Editing a minibinder against a CpXC domain protein

The target is a CpXC domain-containing protein from Agathobacter, possibly just one domain of it: MIKIEKSICHCGKCGKEFEVKWDVDYVSSYERSMGEEYEYEGEDTFYCPNCDNEIQGKLSIYEYPVGCFNYEQITDVEDSFATKQSYFKEPRVAFFDL

The starting design is a helical minibinder of 94 residues: NKFLEMRNKMADIIKSHPELKEELERLVNSEEIDPMKIMQFFGLVHAEMQREYREKGLDVEALRELHVDVMEQFYKNKELVISFARDLLKEVNQ

The site combines target strands, carrying Y64, P65 and C68 through E72, with loops that include R32 to M34 and the stretch from E90 to the terminal L98. The binder meets it mainly with helices 3 and 4. Every structure and outcome here is computed, and none is measured. Edits always name binder residues, and each variant is built on, and compared with, the best design so far.

1. Problem: Q40 in helix 3 hydrogen-bonds to the backbone of target G67, and Y75 in helix 4 rests against target M34. What do Q40V and Y75R do together? Solution: The variant ranks far worse and is dropped, with no reliable model of the complex. Valine cannot make that hydrogen bond, and arginine brings charge to a greasy methionine; either could be responsible.

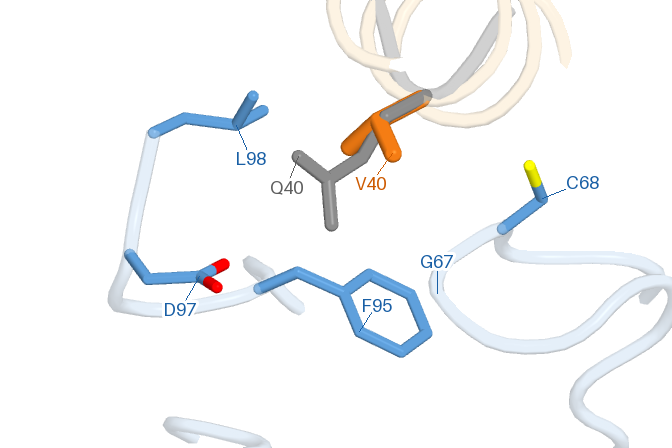
Q40V, laid onto the earlier design's pose near target G67, C68 and F95, with the old side chain gray, the new one orange and target residues blue. Here and below, any dashes link polar atoms that lie close in one sampled model; the text follows the consensus of the predictions, so the two can differ.

2. Problem: What happens with Y75F alone, which removes the hydroxyl from the ring touching target M34? Solution: The edit is predicted to be tolerated, with no real gain, so the starting design stays. F75 still lies against M34, suggesting that the hydroxyl is dispensable. Elsewhere, binder R64 comes near the like-charged target R32.

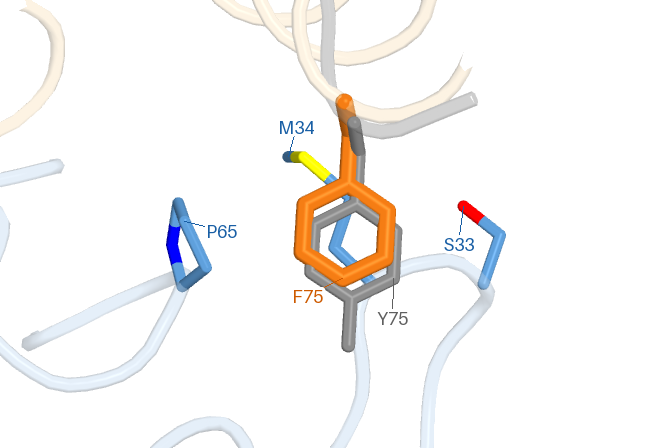
Y75F beside target S33, M34 and P65.

3. Problem: In helix 3, M39 grazes target P65 and C68. R54 lies against target E90, forms a salt bridge with it, and hydrogen-bonds to the backbone of target E72. How do M39R and R54Q fare? Solution: The pair is predicted to be severely damaging and is discarded. No trustworthy binding arrangement emerges, so the cause is open: one edit adds charge near a nonpolar patch, while the other removes a charge pair.

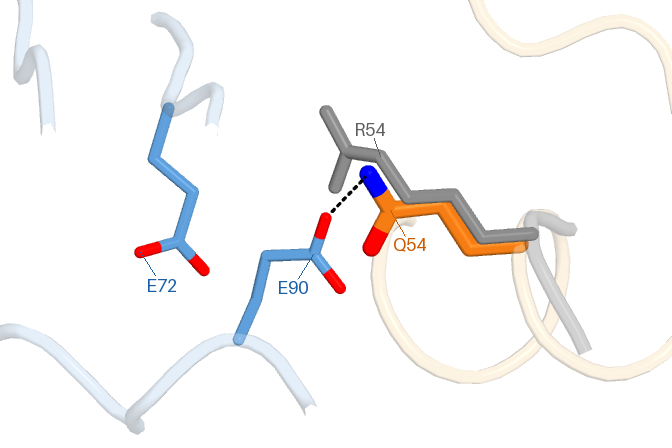
R54Q with target E72 and E90.

4. Problem: K37 forms a salt bridge with target D97, and L44 touches target A94, both from helix 3. What follows from K37L and L44G? Solution: The variant ranks about level and is not adopted. Neither new residue keeps a lasting hold on the target, which suggests that the original contacts contribute little in this design.

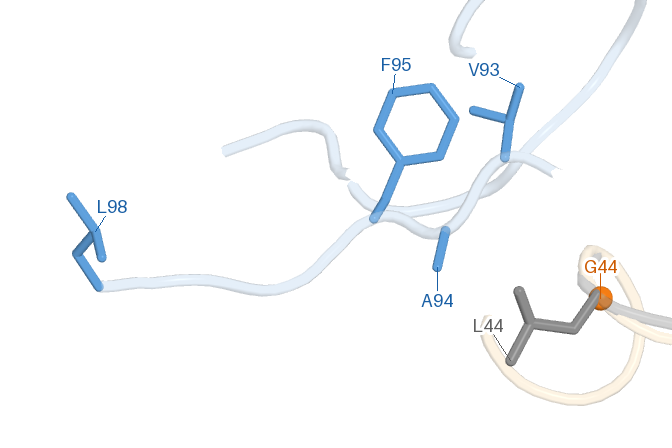
L44G near target V93, A94, F95 and L98.

5. Problem: What if M39L, at the fringe of target P65 and C68, accompanies Y75F, over target M34? Solution: The variant is predicted to bind more weakly and is set aside. L39 only brushes C68, although F75 and binder M71 now reach P65 and binder E19 pairs with target R92. Since Y75F alone is neutral, M39L is the likelier cause. A branched leucine may fit less well than a flexible methionine.

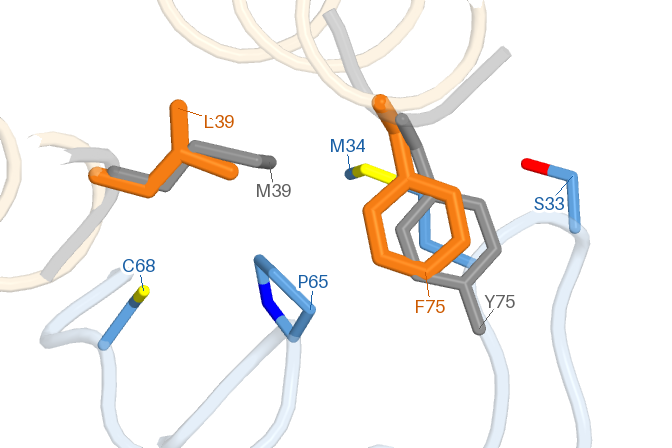
Y75F and M39L with target S33, M34, P65 and C68.

6. Problem: Q50 in helix 3 and R64 in helix 4 both lean on target Y71, and Q50 hydrogen-bonds to the backbone of target N70. What comes of Q50F and R64F? Solution: The pair underperforms badly in silico, yields no convincing complex, and is dropped. Aromatic rings can stack with tyrosine, but these may crowd it, and phenylalanine cannot supply the hydrogen bond. Their separate effects are unknown.

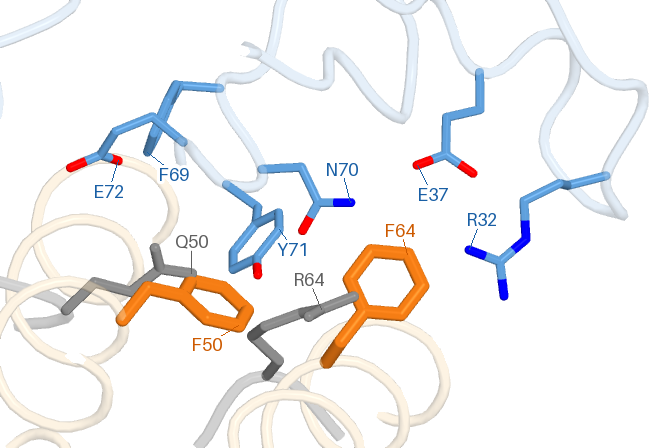
Q50F and R64F around target R32, F69, N70 and Y71.

7. Problem: E23 in helix 2 has no persistent target contact, while Y75 touches target M34. How does the design respond to E23K and Y75W? Solution: It is predicted to bind more tightly and becomes the best design so far. W75 spans target M34 and P65, and K23 touches target L98 and hydrogen-bonds to its backbone. Binder Q40 trades its G67 hydrogen bond for contact with C68. The broader ring may cover the nonpolar patch better, and lysine may suit the target's acidic tail; this variant cannot separate the two.

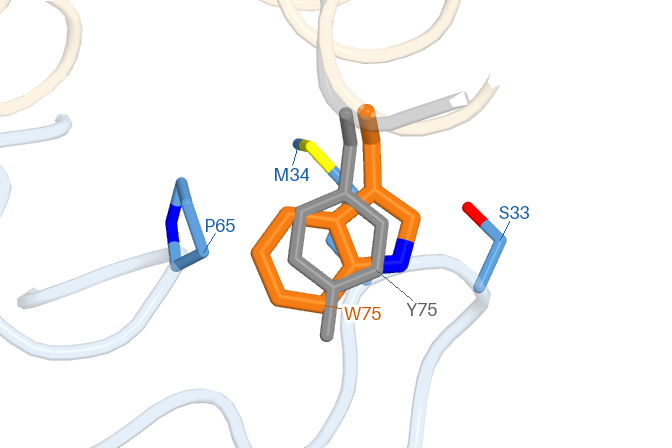
Y75W with target S33, M34 and P65.

8. Problem: A47 in helix 3 sits against target F69. What does the larger side chain of A47I do? Solution: The variant ranks worse, so alanine stays. I47 keeps F69 and also reaches target V93, so the contacts alone do not explain the loss. Plausibly, a bulky, branched residue strains a spot where the helix approaches closely.

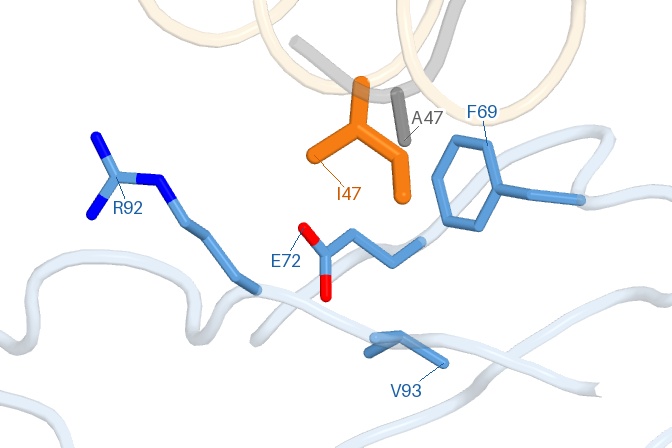
A47I among target F69, E72, R92 and V93.

9. Problem: The binder's E72, in helix 4, hydrogen-bonds to target S33 and lies against target M34. What is the effect of reversing its charge with E72R? Solution: Binding is predicted to be much weaker, the complex cannot be modelled with confidence, and the edit is rejected. Glutamate accepts hydrogen bonds, whereas arginine is a longer donor, and its positive charge may also be unwelcome on a loop that carries target R32.

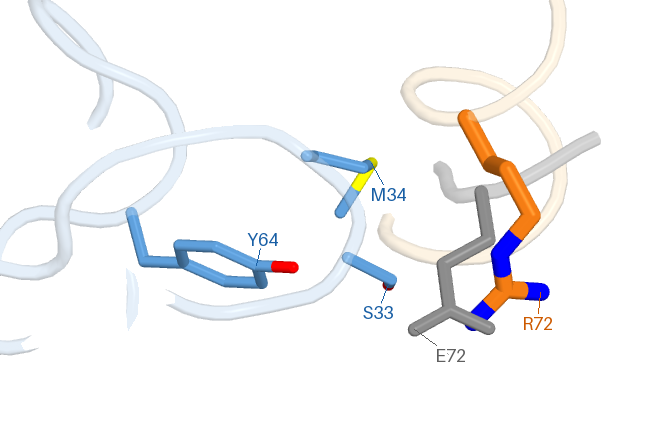
Binder E72R beside target S33, M34 and Y64.

10. Problem: R54 bridges to target E90 and bonds to the backbone of target E72. How does the shorter, neutral R54N compare? Solution: The predicted ranking hardly moves, and R54 is retained. N54 touches and hydrogen-bonds to E90, while binder Q50 switches its backbone bond from target N70 to target E72. The salt bridge thus seems optional, which makes M39R the stronger suspect in variant 3.

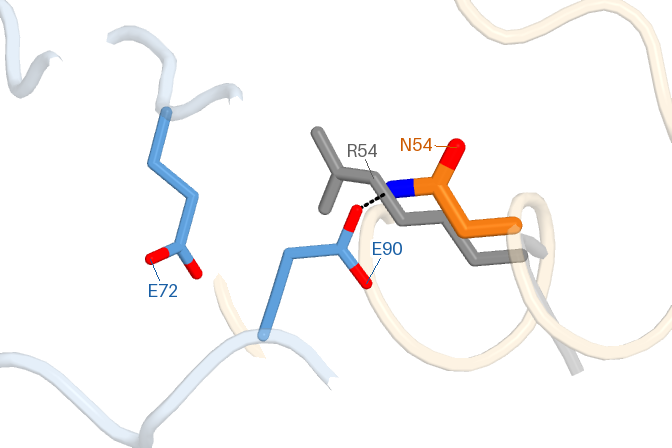
R54N with target E72 and E90.

11. Problem: R51 in helix 3 hydrogen-bonds to the backbone of target E90 and lies along target R92 despite their like charges. W75 covers target M34 and P65. What do R51A and W75N produce? Solution: The variant ranks far worse, lacks a dependable docked structure, and is abandoned. Losing the backbone bond or the ring's coverage could each outweigh any relief from repulsion.

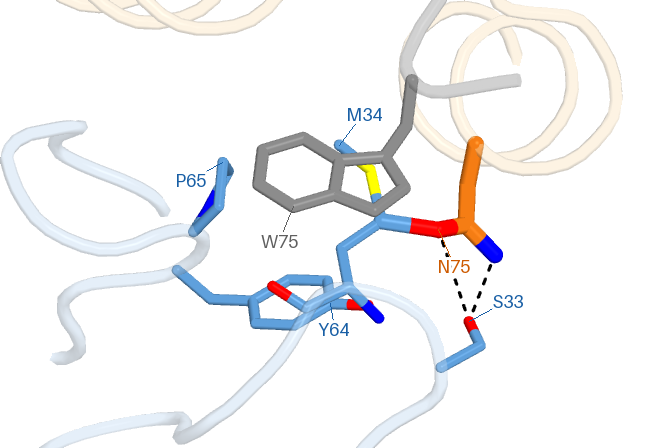
W75N near target S33, M34, Y64 and P65.

12. Problem: K37 now just skims target L98, and R54 still engages target E90 and E72. How do K37R and R54F perform? Solution: They are predicted to be tolerated but bring no advantage, and neither is kept. R37 lightly touches target F96 and L98, while F54 rests against E90 without any polar bond. Again, position 54 appears not to need its charge.

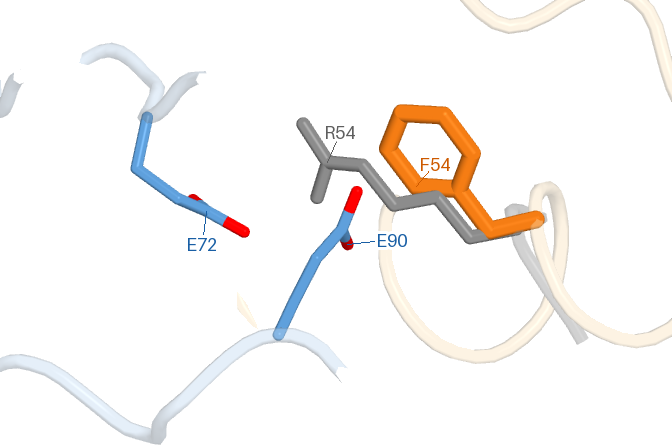
R54F with target E72 and E90.

13. Problem: K23 touches target L98 and bonds to its backbone. What does K23Q change? Solution: The variant performs about the same in silico, so K23 remains. Q23 loses regular contact with the target, while binder R51 gains a salt bridge to target E72 and a backbone bond to target P91. Lysine looks inessential, pointing toward W75 as the source of the gain in variant 7, though removing the acidic E23 may also have helped.

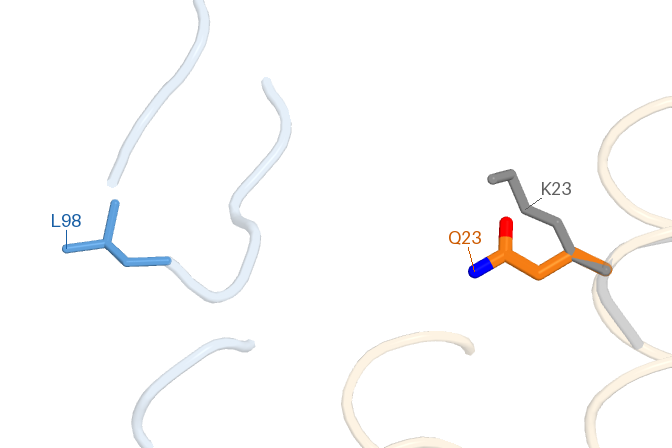
K23Q beside target L98.

14. Problem: Q40 now nestles against target G67, C68 and F96 without its original hydrogen bond. What is the result of Q40M? Solution: The variant outperforms its parent in silico and takes over as the best design so far. M40 keeps those neighbors and adds target L98. A flexible, nonpolar chain probably suits this greasy recess better than an amide with no bonding partner there.

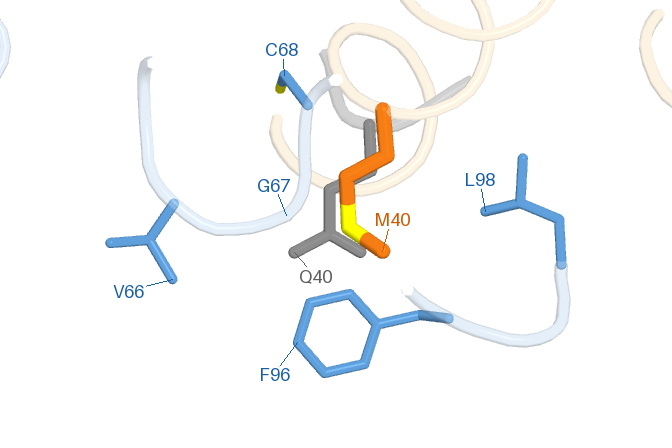
Q40M among target G67, C68, F96 and L98.

15. Problem: R26 in helix 2 makes glancing contact with target L98, and M40 meets target G67, C68, F96 and L98. Where do R26Q and M40L leave the design? Solution: It is predicted to bind more weakly, and both edits are dropped. Q26 falls out of contact, L40 retains only G67 and L98, and binder M71 also loses C68. Leucine may lack methionine's reach, although R26Q could share the blame.

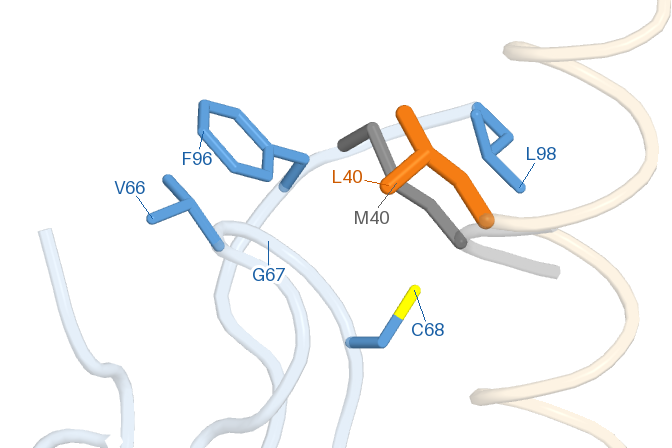
M40L among target G67, C68, F96 and L98.

16. Problem: In helix 3, F41 touches target L98, while H46 rests on target F69 and hydrogen-bonds to the backbone of target N70. What about F41L with H46T? Solution: The pair is predicted to be advantageous and is carried forward. L41 keeps L98, and T46 keeps F69 but gives up the hydrogen bond. Binder K23 and K37 settle against L98 as L44 leaves it. Smaller side chains may let the helix seat better, but the contacts offer no clear explanation, and neither edit is tested alone.

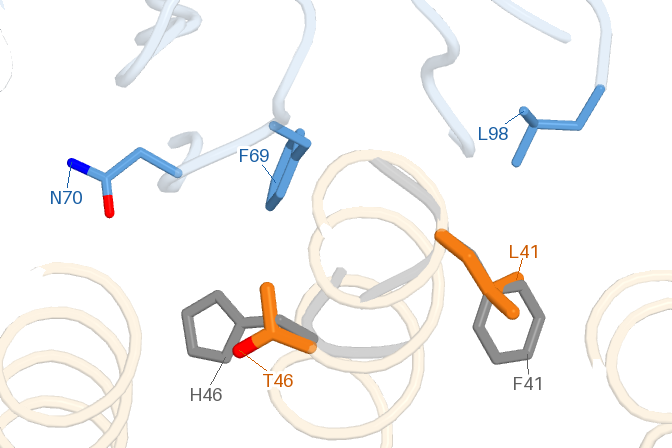
H46T and F41L with target F69, N70 and L98.

That last variant is the best overall. It carries E23K, Q40M, F41L, H46T and Y75W, has a confidently modelled interface, and ranks far better than the start.

Its sequence is: NKFLEMRNKMADIIKSHPELKEKLERLVNSEEIDPMKIMMLFGLVTAEMQREYREKGLDVEALRELHVDVMEQFWKNKELVISFARDLLKEVNQ

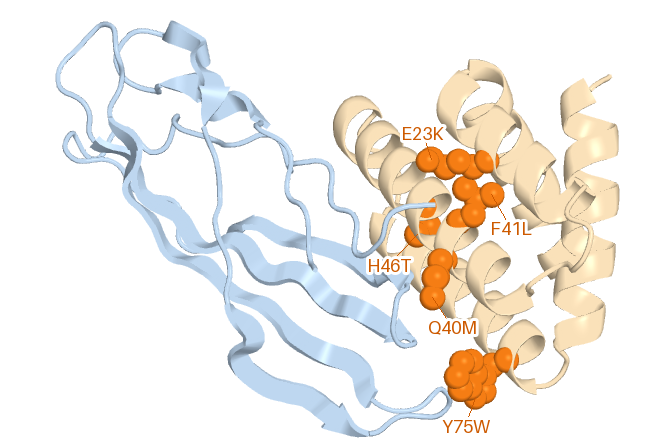
The whole final complex, with the target pale blue, the binder pale orange and the side chains that differ from the start as orange spheres.

What does this target want? The predictions favor well-fitted nonpolar contacts: methionine at binder position 40 against target G67, C68 and F96, and a broad aromatic, preferably tryptophan, at 75 over target M34 and P65. They favor a small alanine at 47 against target F69 and, as a pair, threonine at 46 and leucine at 41. Among polar residues, the clearest preference is for glutamate over arginine at binder 72, beside target S33, M34 and Y64.

Binder Q50 and R64, around target Y71, and R51, by target P91 and R92, also seem worth preserving, as does M39, though all were changed only in paired edits. Positions 23, 37, 44 and 54 look more forgiving. The predictions argue against bulk at 47 and positive charge at 72 and, less certainly, against arginine or leucine at 39, valine or leucine at 40, phenylalanines at both 50 and 64, and arginine or asparagine at 75.